User: The target is an NlpC/P60 domain-containing protein from Arcobacteraceae.

Target sequence: MISRFIGIPFVSKGRTFRGCDCYGLVKLYYKEVLNIEIPETVITAEQPRRTFANYLNEISKNWTSTVPSKNAVVAMAVNAEHPTLITHFAVMIDDKRFIDTRENMSSYLTSINDEKIKNQIKGFYKWQH

Starting antibody Fv, numbered sequentially along each chain: VH: QVQLVQSGAEVKKPGASVKVSCRASGYTFTEYTIHWVRQAPGQGLEWMGWSNPDNGLTNYTQKFQGRVTLTTDTSINTAYMELSRLRPDDTAVYYCARSKPYNPGLAPFDPWGQGTLVTVSS VL: QSVLTQPPSASGSPGQSVTISCTGTSNFDISNLDVSWYQHHPGKAPKLMIYEDSKRPSGVPDRFSGSKSGNTASLTVSGLQAEDEADYYCNSIGEHNQFVFGGGTKLTVL

Modelled complex:
Amino acid sequence: MISRFIGIPFVSKGRTFRGCDCYGLVKLYYKEVLNIEIPETVITAEQPRRTFANYLNEISKNWTSTVPSKNAVVAMAVNAEHPTLITHFAVMIDDKRFIDTRENMSSYLTSINDEKIKNQIKGFYKWQH
Amino acid sequence: QVQLVQSGAEVKKPGASVKVSCRASGYTFTEYTIHWVRQAPGQGLEWMGWSNPDNGLTNYTQKFQGRVTLTTDTSINTAYMELSRLRPDDTAVYYCARSKPYNPGLAPFDPWGQGTLVTVSS
Amino acid sequence: QSVLTQPPSASGSPGQSVTISCTGTSNFDISNLDVSWYQHHPGKAPKLMIYEDSKRPSGVPDRFSGSKSGNTASLTVSGLQAEDEADYYCNSIGEHNQFVFGGGTKLTVL
Repeated sequence: MISRFIGIPFVSKGRTFRGCDCYGLVKLYYKEVLNIEIPETVITAEQPRRTFANYLNEISKNWTSTVPSKNAVVAMAVNAEHPTLITHFAVMIDDKRFIDTRENMSSYLTSINDEKIKNQIKGFYKWQH
Repeated sequence: QVQLVQSGAEVKKPGASVKVSCRASGYTFTEYTIHWVRQAPGQGLEWMGWSNPDNGLTNYTQKFQGRVTLTTDTSINTAYMELSRLRPDDTAVYYCARSKPYNPGLAPFDPWGQGTLVTVSS
Repeated sequence: QSVLTQPPSASGSPGQSVTISCTGTSNFDISNLDVSWYQHHPGKAPKLMIYEDSKRPSGVPDRFSGSKSGNTASLTVSGLQAEDEADYYCNSIGEHNQFVFGGGTKLTVL
């Protein structure tokens, strides 16, 4: 069930249901829901330029831009000092809502129209394989 | 035996505050969240919020923003719900309930406390 | 007014089956979320009957069953008994880890 991805504690570089970060959440979801192993790479707020470079490389190889839809990855820019650097990722559970996680939080359900988040959203991607 | 035991009934005047306690036993208190749910006379169950004794985080509906304070004291395995600026329509039975937040799927509410009647009248 | 809609009442005779529905809205779709069901006798604490749409906790008779199809969850009570007369509430998680109860269904045993 999708609800199993809600309430997971944030752990930097975490990849399990006991704790995950944003990329860990996406990897857990894709493995458990879609049986897809997403490649491991450096995705971290601590290395924003490296993360952005890895994002660009990954979308060119394995992902196609799409509209908000179930299972799409949400790509976000979350650093106000670098508003064009995409460094944060989440996963859609339907055409309106996605599961997100942030430092010092547990994973949670939110809307693409949430006033606090909507301007951070920069794209939606689907796995092309 | 896993158990939640709540403080006794309260009678309050409008404008006052009430603080309901919920003492937990039979499990590791910091591994679960405590939820607060109320039922006004003739009404259904209304979820108010939760507190996480492990990290001190809380969550509650916008309806109670600025009026509810959810706290825990891990030294005595007790959760508290404080509701301020009481109105007559806050008259309800207030329940605490346990939920497991950190496993696949958010766990249901089990067990519940016995309930605390709070009556708000002039 | 809850975003989870239940019929306000349901009834059946002893031994019959009764099904109580719980339907989300387009803006509160439960098809991909877990639904739990609670039995509430007046004057007592609510009791968990079903979690994760269809699972029973220990001590709940197997005549209580849950299912979900699309945006509608269902609680079925078979072999209806007098003690099943109670209010029944569905519950699911919403945005920002907040929870919602359905409006409740009063089950009457005739």

Model: Every structure, and every gain or loss in binding discussed here, is a computational estimate rather than a measurement.

User: The first trial makes VL Asn32→Tyr and VL Glu95→Leu. Asn32 hydrogen-bonds to target Lys70 and the Ile93 backbone; Glu95 lies against target Leu109 and Thr110, near Asp114. Is this likely to harm binding?

Model: No, it is predicted to help, and the variant becomes the reference. VL Tyr32 keeps the Lys70 bond and rests against target Ile2, but loses the backbone bond. VL Leu95 adds contact with target Arg97. Removing a negative charge near Asp114 plausibly helps, though either mutation could be responsible.

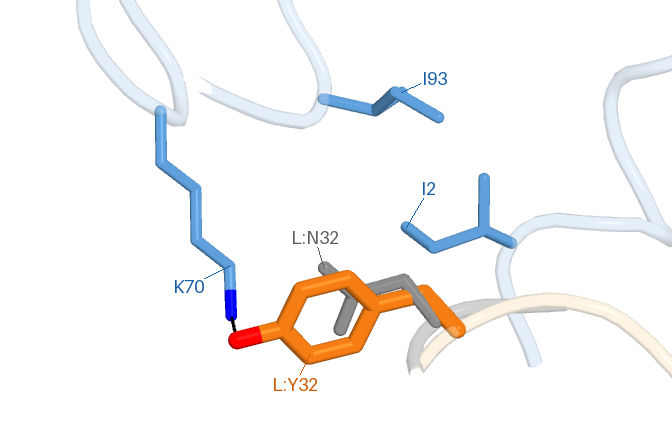
VL Asn32→Tyr beside target Ile2, Lys70 and Ile93, with the old side chain gray, the new one orange and target residues blue. In every panel, a dashed line is a polar contact in that particular model; the text goes by what most predictions agree on, which may be fewer bonds.

User: Next come VH Asn103→Gln and VL Gly94→Ala. Asn103 grazes target Arg4 and Gly7, and Gly94 grazes target Leu109. Would predicted binding be unaffected?

Model: No, it drops sharply. Both replacements remain marginal contacts, and VL Ser26 loses its backbone bond to target Lys96. These small changes hardly explain so large a fall.

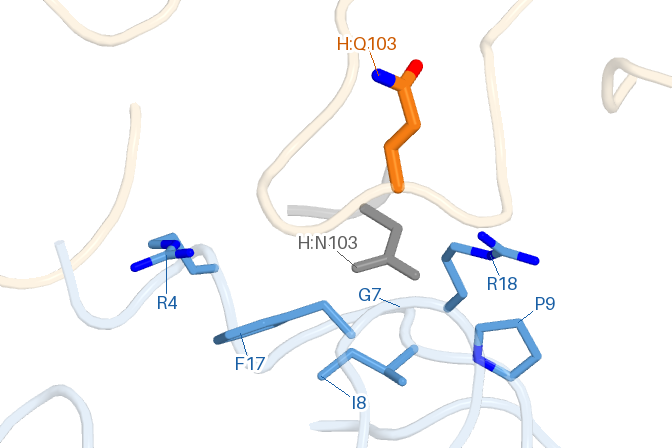
VH Asn103→Gln with target Arg4, Gly7, Phe17 and Arg18.

User: Is VH Tyr102→Thr with VL Tyr32→Trp beneficial, detrimental or neutral? Tyr102 brushes target Ile6 and Gly7, while Tyr32 touches target Ile2 and bonds to Lys70.

Model: Strongly detrimental, by prediction. The complex cannot be placed reliably, so there are no new contacts to interpret and neither mutation can be singled out.

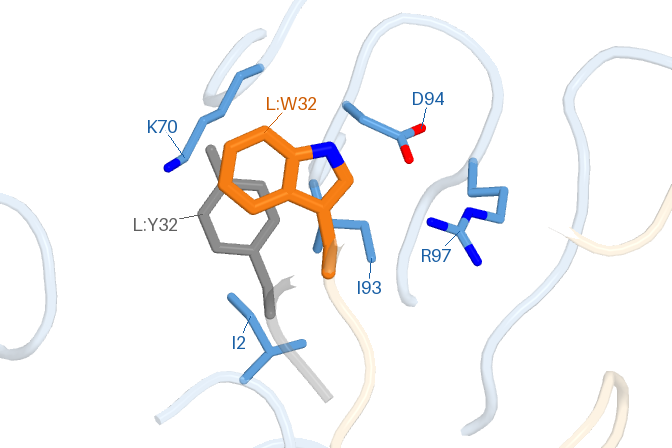
VL Tyr32→Trp with target Ile2, Lys70, Ile93 and Asp94.

User: What about VH Leu57→Asn, VH Pro101→Asn and VL Tyr32→Asn? Leu57 skims target Asn104, Pro101 has no stable contact, and Tyr32 meets target Ile2 and Lys70. Is modelled binding weaker or stronger than the reference's?

Model: Stronger, most likely, and all three carry forward. VL Asn32 regains its bond to the target Ile93 backbone while keeping Ile2 and Lys70. Neither new VH asparagine holds a steady contact, but VH Asn103 now reaches target Phe17. The restored bond or a shifted CDR-H3 loop could account for the gain.

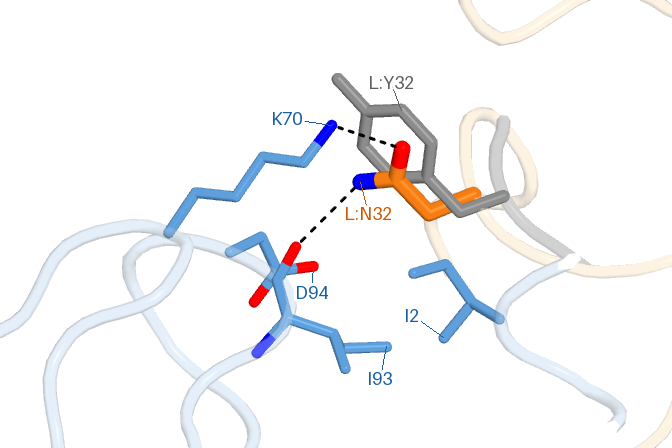
VL Tyr32→Asn with target Ile2, Lys70, Ile93 and Asp94.

User: VL Asp29 bonds through its backbone to target Arg97. VL His96 lies against target Tyr108 and bonds to Asp114 and the Leu109 backbone. After Asp29→Gln and His96→Ile, does predicted binding go down?

Model: Yes, a long way. Both backbone bonds survive, but Ile96 loses Tyr108 and has no polar side chain to offer Asp114, a likely cost. The VL Ser26 bond to target Lys96 and the VL Leu33 contact with target Leu109 also disappear.

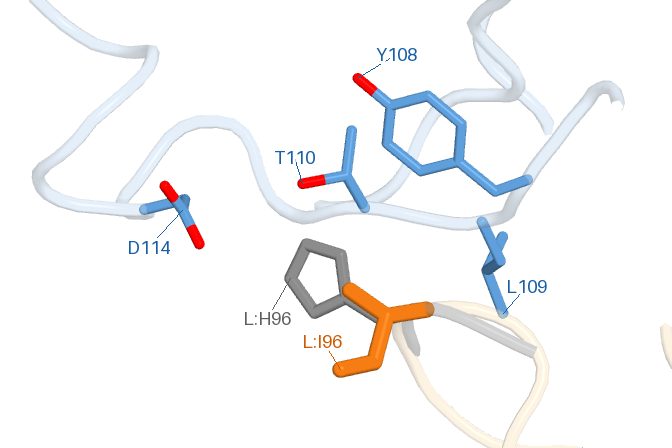
VL His96→Ile with target Tyr108, Leu109, Thr110 and Asp114.

User: Would VL Asp29→Ser with VL Asp34→Pro outcompete the reference? Asp29 has its bond to target Arg97, and Asp34 touches target Ser3 and bonds to it through the backbone.

Model: No, it is expected to lose badly. Ser29 keeps its bond. Pro34 still touches Ser3 but no longer bonds to it, plausibly because proline lacks a backbone NH. VH Asn103 also leaves target Phe17.

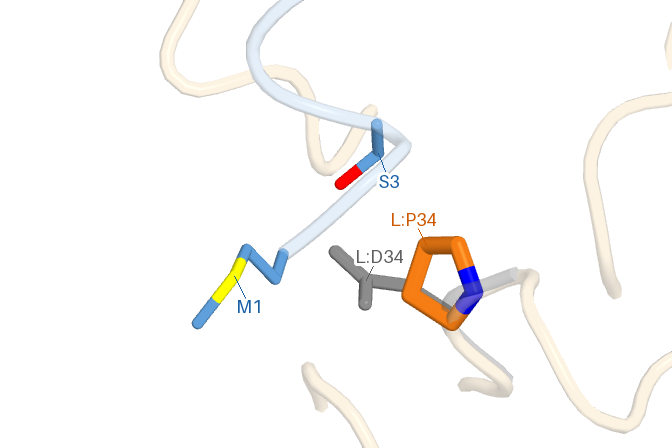
VL Asp34→Pro with target Met1 and Ser3.

User: VH Asn103 rests on target Phe17, and VH Ala107 makes no lasting contact. Are Asn103→Glu and Ala107→Leu likely to be harmful?

Model: No, they are predicted to be beneficial, giving a new reference. Glu103 stays on Phe17, and Leu107 remains uninvolved. VH Tyr102 gains target Gly7 and Arg18, and VH Pro104 gains target Ser3, although a few VL contacts lapse. CDR-H3 may be better seated, and a negative charge may suit nearby Arg18.

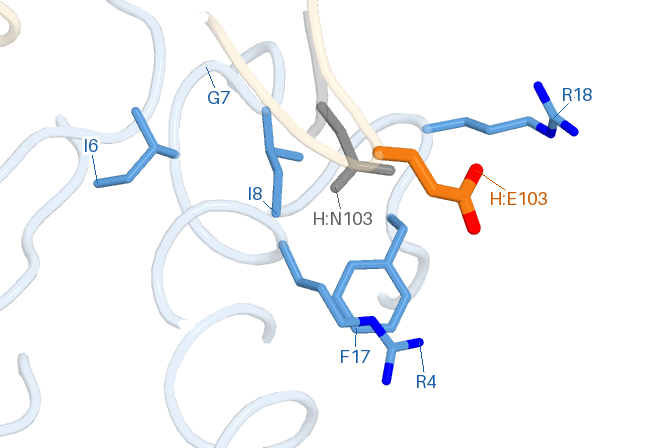
VH Asn103→Glu with target Arg4, Gly7, Phe17 and Arg18.

User: VH Tyr102 now covers target Gly7, Pro9, Phe17 and Arg18, while VL Asn32 bonds to target Lys70 and Ile93. Would Tyr102→Ala with Asn32→Asp leave binding unaffected?

Model: No, computed binding falls. Asp32 forms a salt bridge with Lys70 and a backbone bond with target Ile2, but loses Ile93. Ala102 retains only Gly7, and the neighbouring VH Glu103 and Pro104 lose contacts. Losing the ring's broad surface probably outweighs the new charge pair.

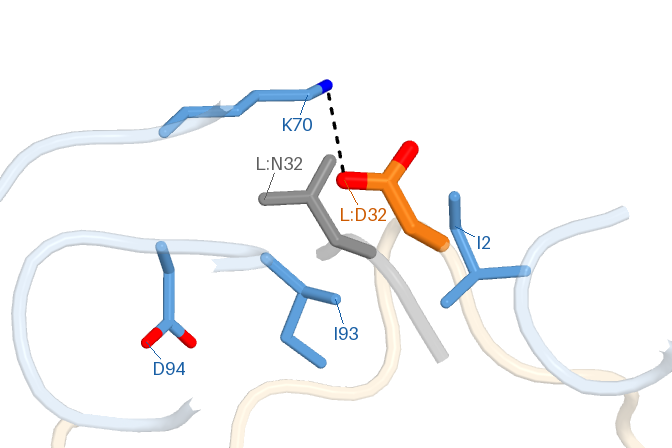
VL Asn32→Asp with target Ile2, Lys70, Ile93 and Asp94.

User: Which label fits VH Pro104→Ile with VL Gly94→Ala: beneficial, detrimental or neutral? Pro104 sits against target Ser3, and Gly94 just reaches target Leu109.

Model: Detrimental, the prediction says. Ile104 makes a backbone bond to Ser3, and VH Glu103 gains a salt bridge with target Arg18, but VH Tyr102 leaves target Gly7. Ala94 remains peripheral. The contacts give no clear reason, though proline may help hold the loop's shape.

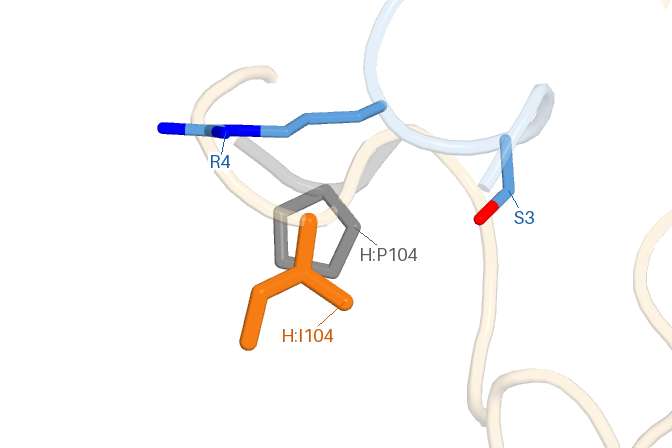
VH Pro104→Ile with target Ser3 and Arg4.

User: Take VH Tyr102→Gly, VH Pro104→Leu and VL Leu95→Glu. Tyr102 covers the target patch around Phe17, Pro104 meets target Ser3, and Leu95 contacts target Arg97, Leu109 and Thr110. Weaker or stronger?

Model: Far weaker, in the model. Gly102 only brushes target Gly7, Leu104 has no stable contact, and VH Gly105 and Leu106 lose target Ser3 and Ile6. Glu95 trades Arg97 for target Ser111 and puts negative charge back near Asp114. Lost CDR-H3 packing and charge repulsion may both contribute.

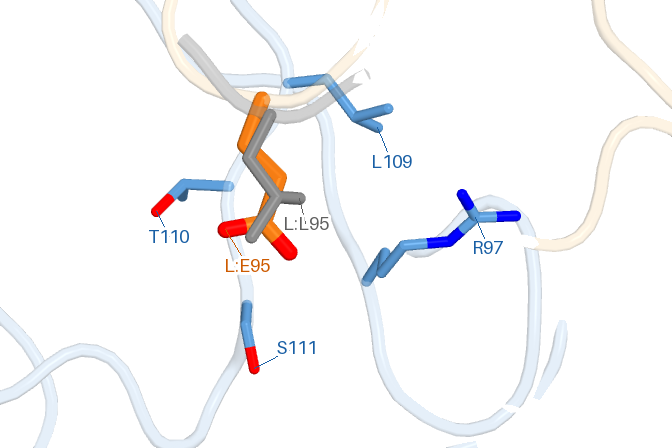
VL Leu95→Glu with target Arg97, Leu109, Thr110 and Ser111.

User: Does predicted binding go down after VH Tyr102→Arg and VL Asp29→Gly? The tyrosine spans target Gly7, Pro9, Phe17 and Arg18; the aspartate's backbone bonds to target Arg97.

Model: Yes, it goes down. Gly29 preserves the bond, but Arg102 finds no steady partner, and VH Glu103, Pro104 and Leu106 lose contacts too. A flexible, positive side chain seems a poor substitute for a ring on a largely nonpolar patch bordered by Arg18.

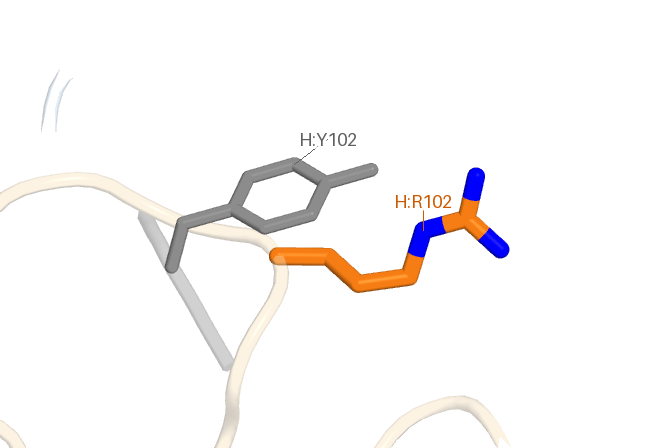
VH Tyr102→Arg, with the old binder overlaid on the new pose and no target residue close enough to draw.

User: VL Leu33 touches target Ile2, and VL Leu95 touches target Arg97, Leu109 and Thr110. Would Leu33→Ile with Leu95→Ile outcompete the reference?

Model: No, it is predicted to fall far behind. Ile33 keeps its contact, but Ile95 loses Arg97, and CDR-H3 gives up contacts with target Ser3, Phe17 and Arg18. Isoleucine branches closer to the backbone, so shape may matter here as well as hydrophobicity.

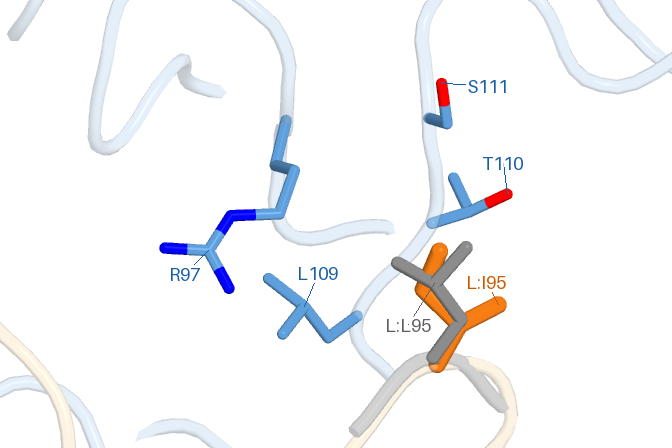
VL Leu95→Ile with target Arg97, Leu109, Thr110 and Ser111.

User: VL Gly94 grazes target Leu109, and VL Gln98 has no steady contact. Are Gly94→Arg and Gln98→Lys likely to harm binding?

Model: No, they are predicted to improve it, and both join the reference. Neither engages the target appreciably, but VL Asn97 gains a bond to the target Leu109 backbone and VL Leu33 reaches target Arg97. The effect may be indirect, through CDR-L3 shape or overall charge.

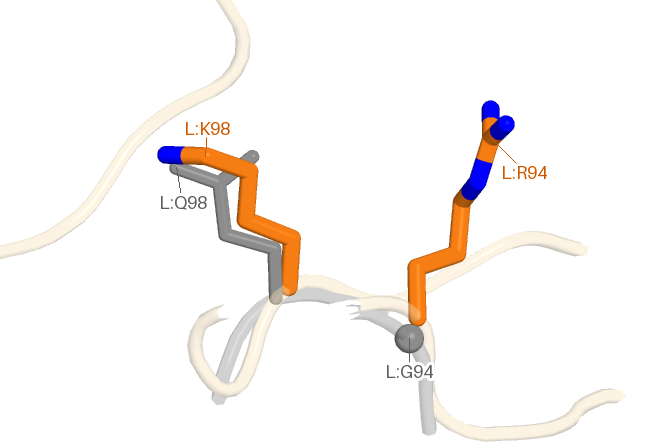
VL Gly94→Arg and VL Gln98→Lys, with no target residue near enough to draw.

User: Would VL Asn32→Val with VL Leu95→Phe leave binding unaffected? Asn32 bonds to target Lys70 and Ile93, and Leu95 contacts target Arg97, Leu109, Thr110 and Ser111.

Model: No, expected binding drops steeply. Phe95 keeps leucine's partners, but Val32 loses both bonds and touches only target Ile2. VH Tyr102 and Leu106 also lose contacts. Valine's nonpolar side chain is a plausible cause, although the bulkier phenylalanine could contribute.

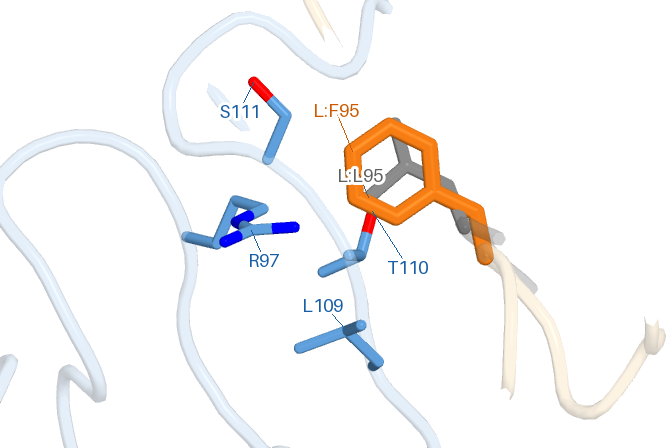
VL Leu95→Phe with target Arg97, Leu109, Thr110 and Ser111.

User: VH Gly105 bonds backbone to backbone with target Ser3. VL Asn97 bonds to the target backbone at Ser107 and Leu109 and rests against Tyr108. Is Gly105→Ser with Asn97→Met beneficial, detrimental or neutral?

Model: Severely detrimental, as computed, with no trustworthy binding pose. Methionine cannot reproduce the amide's bonds, and serine may crowd a close backbone approach, but both explanations are conjecture.

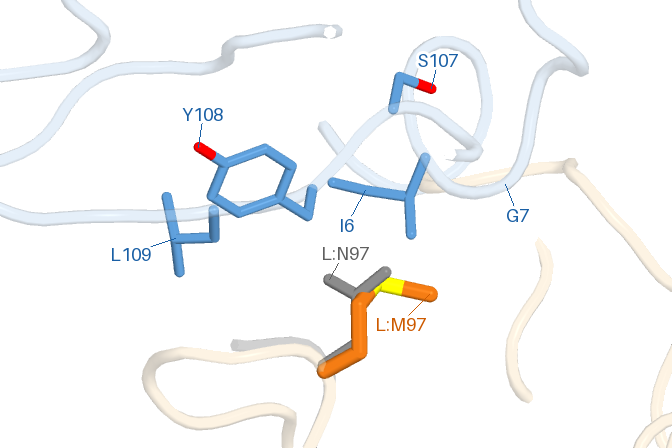
VL Asn97→Met, overlaid on the earlier design's pose, with target Ser107, Tyr108 and Leu109.

User: VH Glu103 lies on target Phe17, and VH Leu106 on target Ile6. Would Glu103→Phe with Leu106→Asp bind more weakly or more strongly than the reference?

Model: More weakly, the prediction suggests. Phe103 moves to target Arg18, Asp106 makes no stable contact, and VH Gly105 loses its bond to target Ser3. Aspartate is probably a poor partner for nonpolar Ile6.

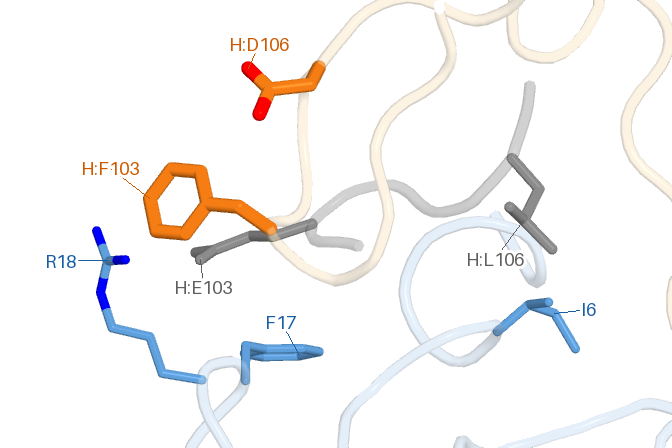
VH Glu103→Phe and VH Leu106→Asp with target Ile6, Phe17 and Arg18.

User: After VL Asn32→Tyr and VL Arg94→Ser, does predicted binding go down? Asn32 bonds to target Lys70 and Ile93, while Arg94 skims target Leu109.

Model: Yes, greatly. Tyr32 lies against target Lys70 and Asp94 with neither hydrogen bond, Ser94 stays marginal, and VH Tyr102 loses target Gly7 and Ile8. Tyr32 was part of the first trial's gain, but there it kept the Lys70 bond and came with VL Leu95. Its effect may depend on context, and losing Arg94 may also matter.

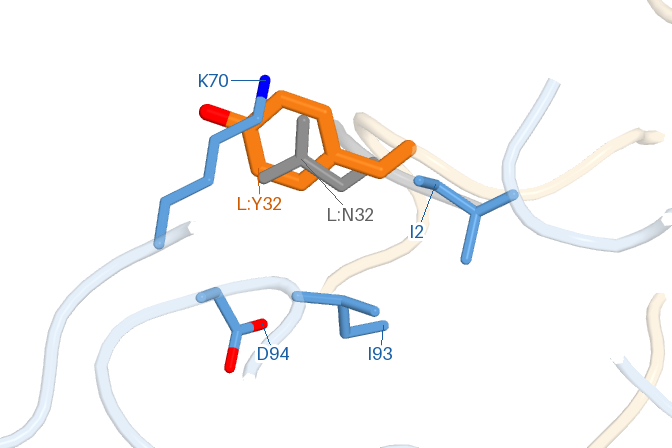
VL Asn32→Tyr with target Ile2, Lys70, Ile93 and Asp94.

User: Which design comes out best, and what does this target want?

Model: The best is the reference from the thirteenth trial, predicted to bind far better than the start, with a confidently modelled interface. It carries VH Leu57→Asn, Pro101→Asn, Asn103→Glu and Ala107→Leu, plus VL Gly94→Arg, Glu95→Leu and Gln98→Lys.

Final sequence: VH: QVQLVQSGAEVKKPGASVKVSCRASGYTFTEYTIHWVRQAPGQGLEWMGWSNPDNGNTNYTQKFQGRVTLTTDTSINTAYMELSRLRPDDTAVYYCARSKNYEPGLLPFDPWGQGTLVTVSS VL: QSVLTQPPSASGSPGQSVTISCTGTSNFDISNLDVSWYQHHPGKAPKLMIYEDSKRPSGVPDRFSGSKSGNTASLTVSGLQAEDEADYYCNSIRLHNKFVFGGGTKLTVL

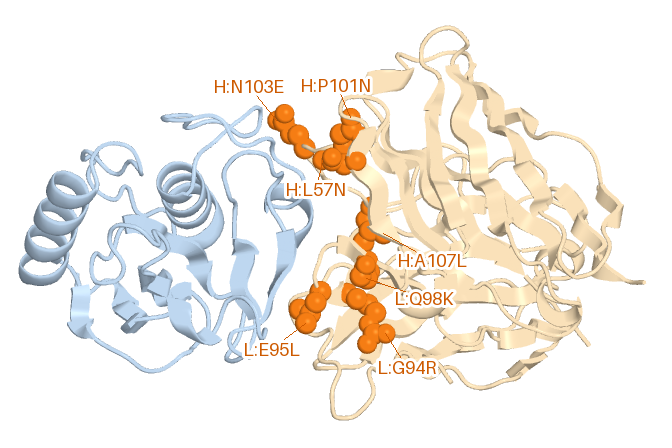
The whole final complex, with the target pale blue, the binder pale orange and side chains that differ from the start as orange spheres.

Since mutations come in groups, single-position preferences are inferences. In CDR-H3, the predictions favor aromatic VH Tyr102 across target Gly7, Ile8, Pro9, Phe17 and Arg18, with VH Glu103 beside Phe17. They also favor compact VH Pro104 and Gly105 at target Ser3, and nonpolar VH Leu106 against target Ile6.

In CDR-L1, they favor small polar side chains: VL Asn32 bridging target Lys70 and the Ile93 backbone, and VL Asp34 bonding to target Ile2 and Ser3. In CDR-L3, they favor VL Leu95 against target Arg97 and Leu109 to Ser111, with VL His96 bonding to target Asp114 and VL Asn97 to the target backbone. VL Arg94 and Lys98 are favored as a pair despite little direct contact.

The predictions argue against removing the VH Tyr102 ring, placing negative charge at VL position 95 or VH position 106, putting proline at VL position 34, and replacing the hydrogen-bonding side chains of VL Asn32, His96 or Asn97 with nonpolar ones.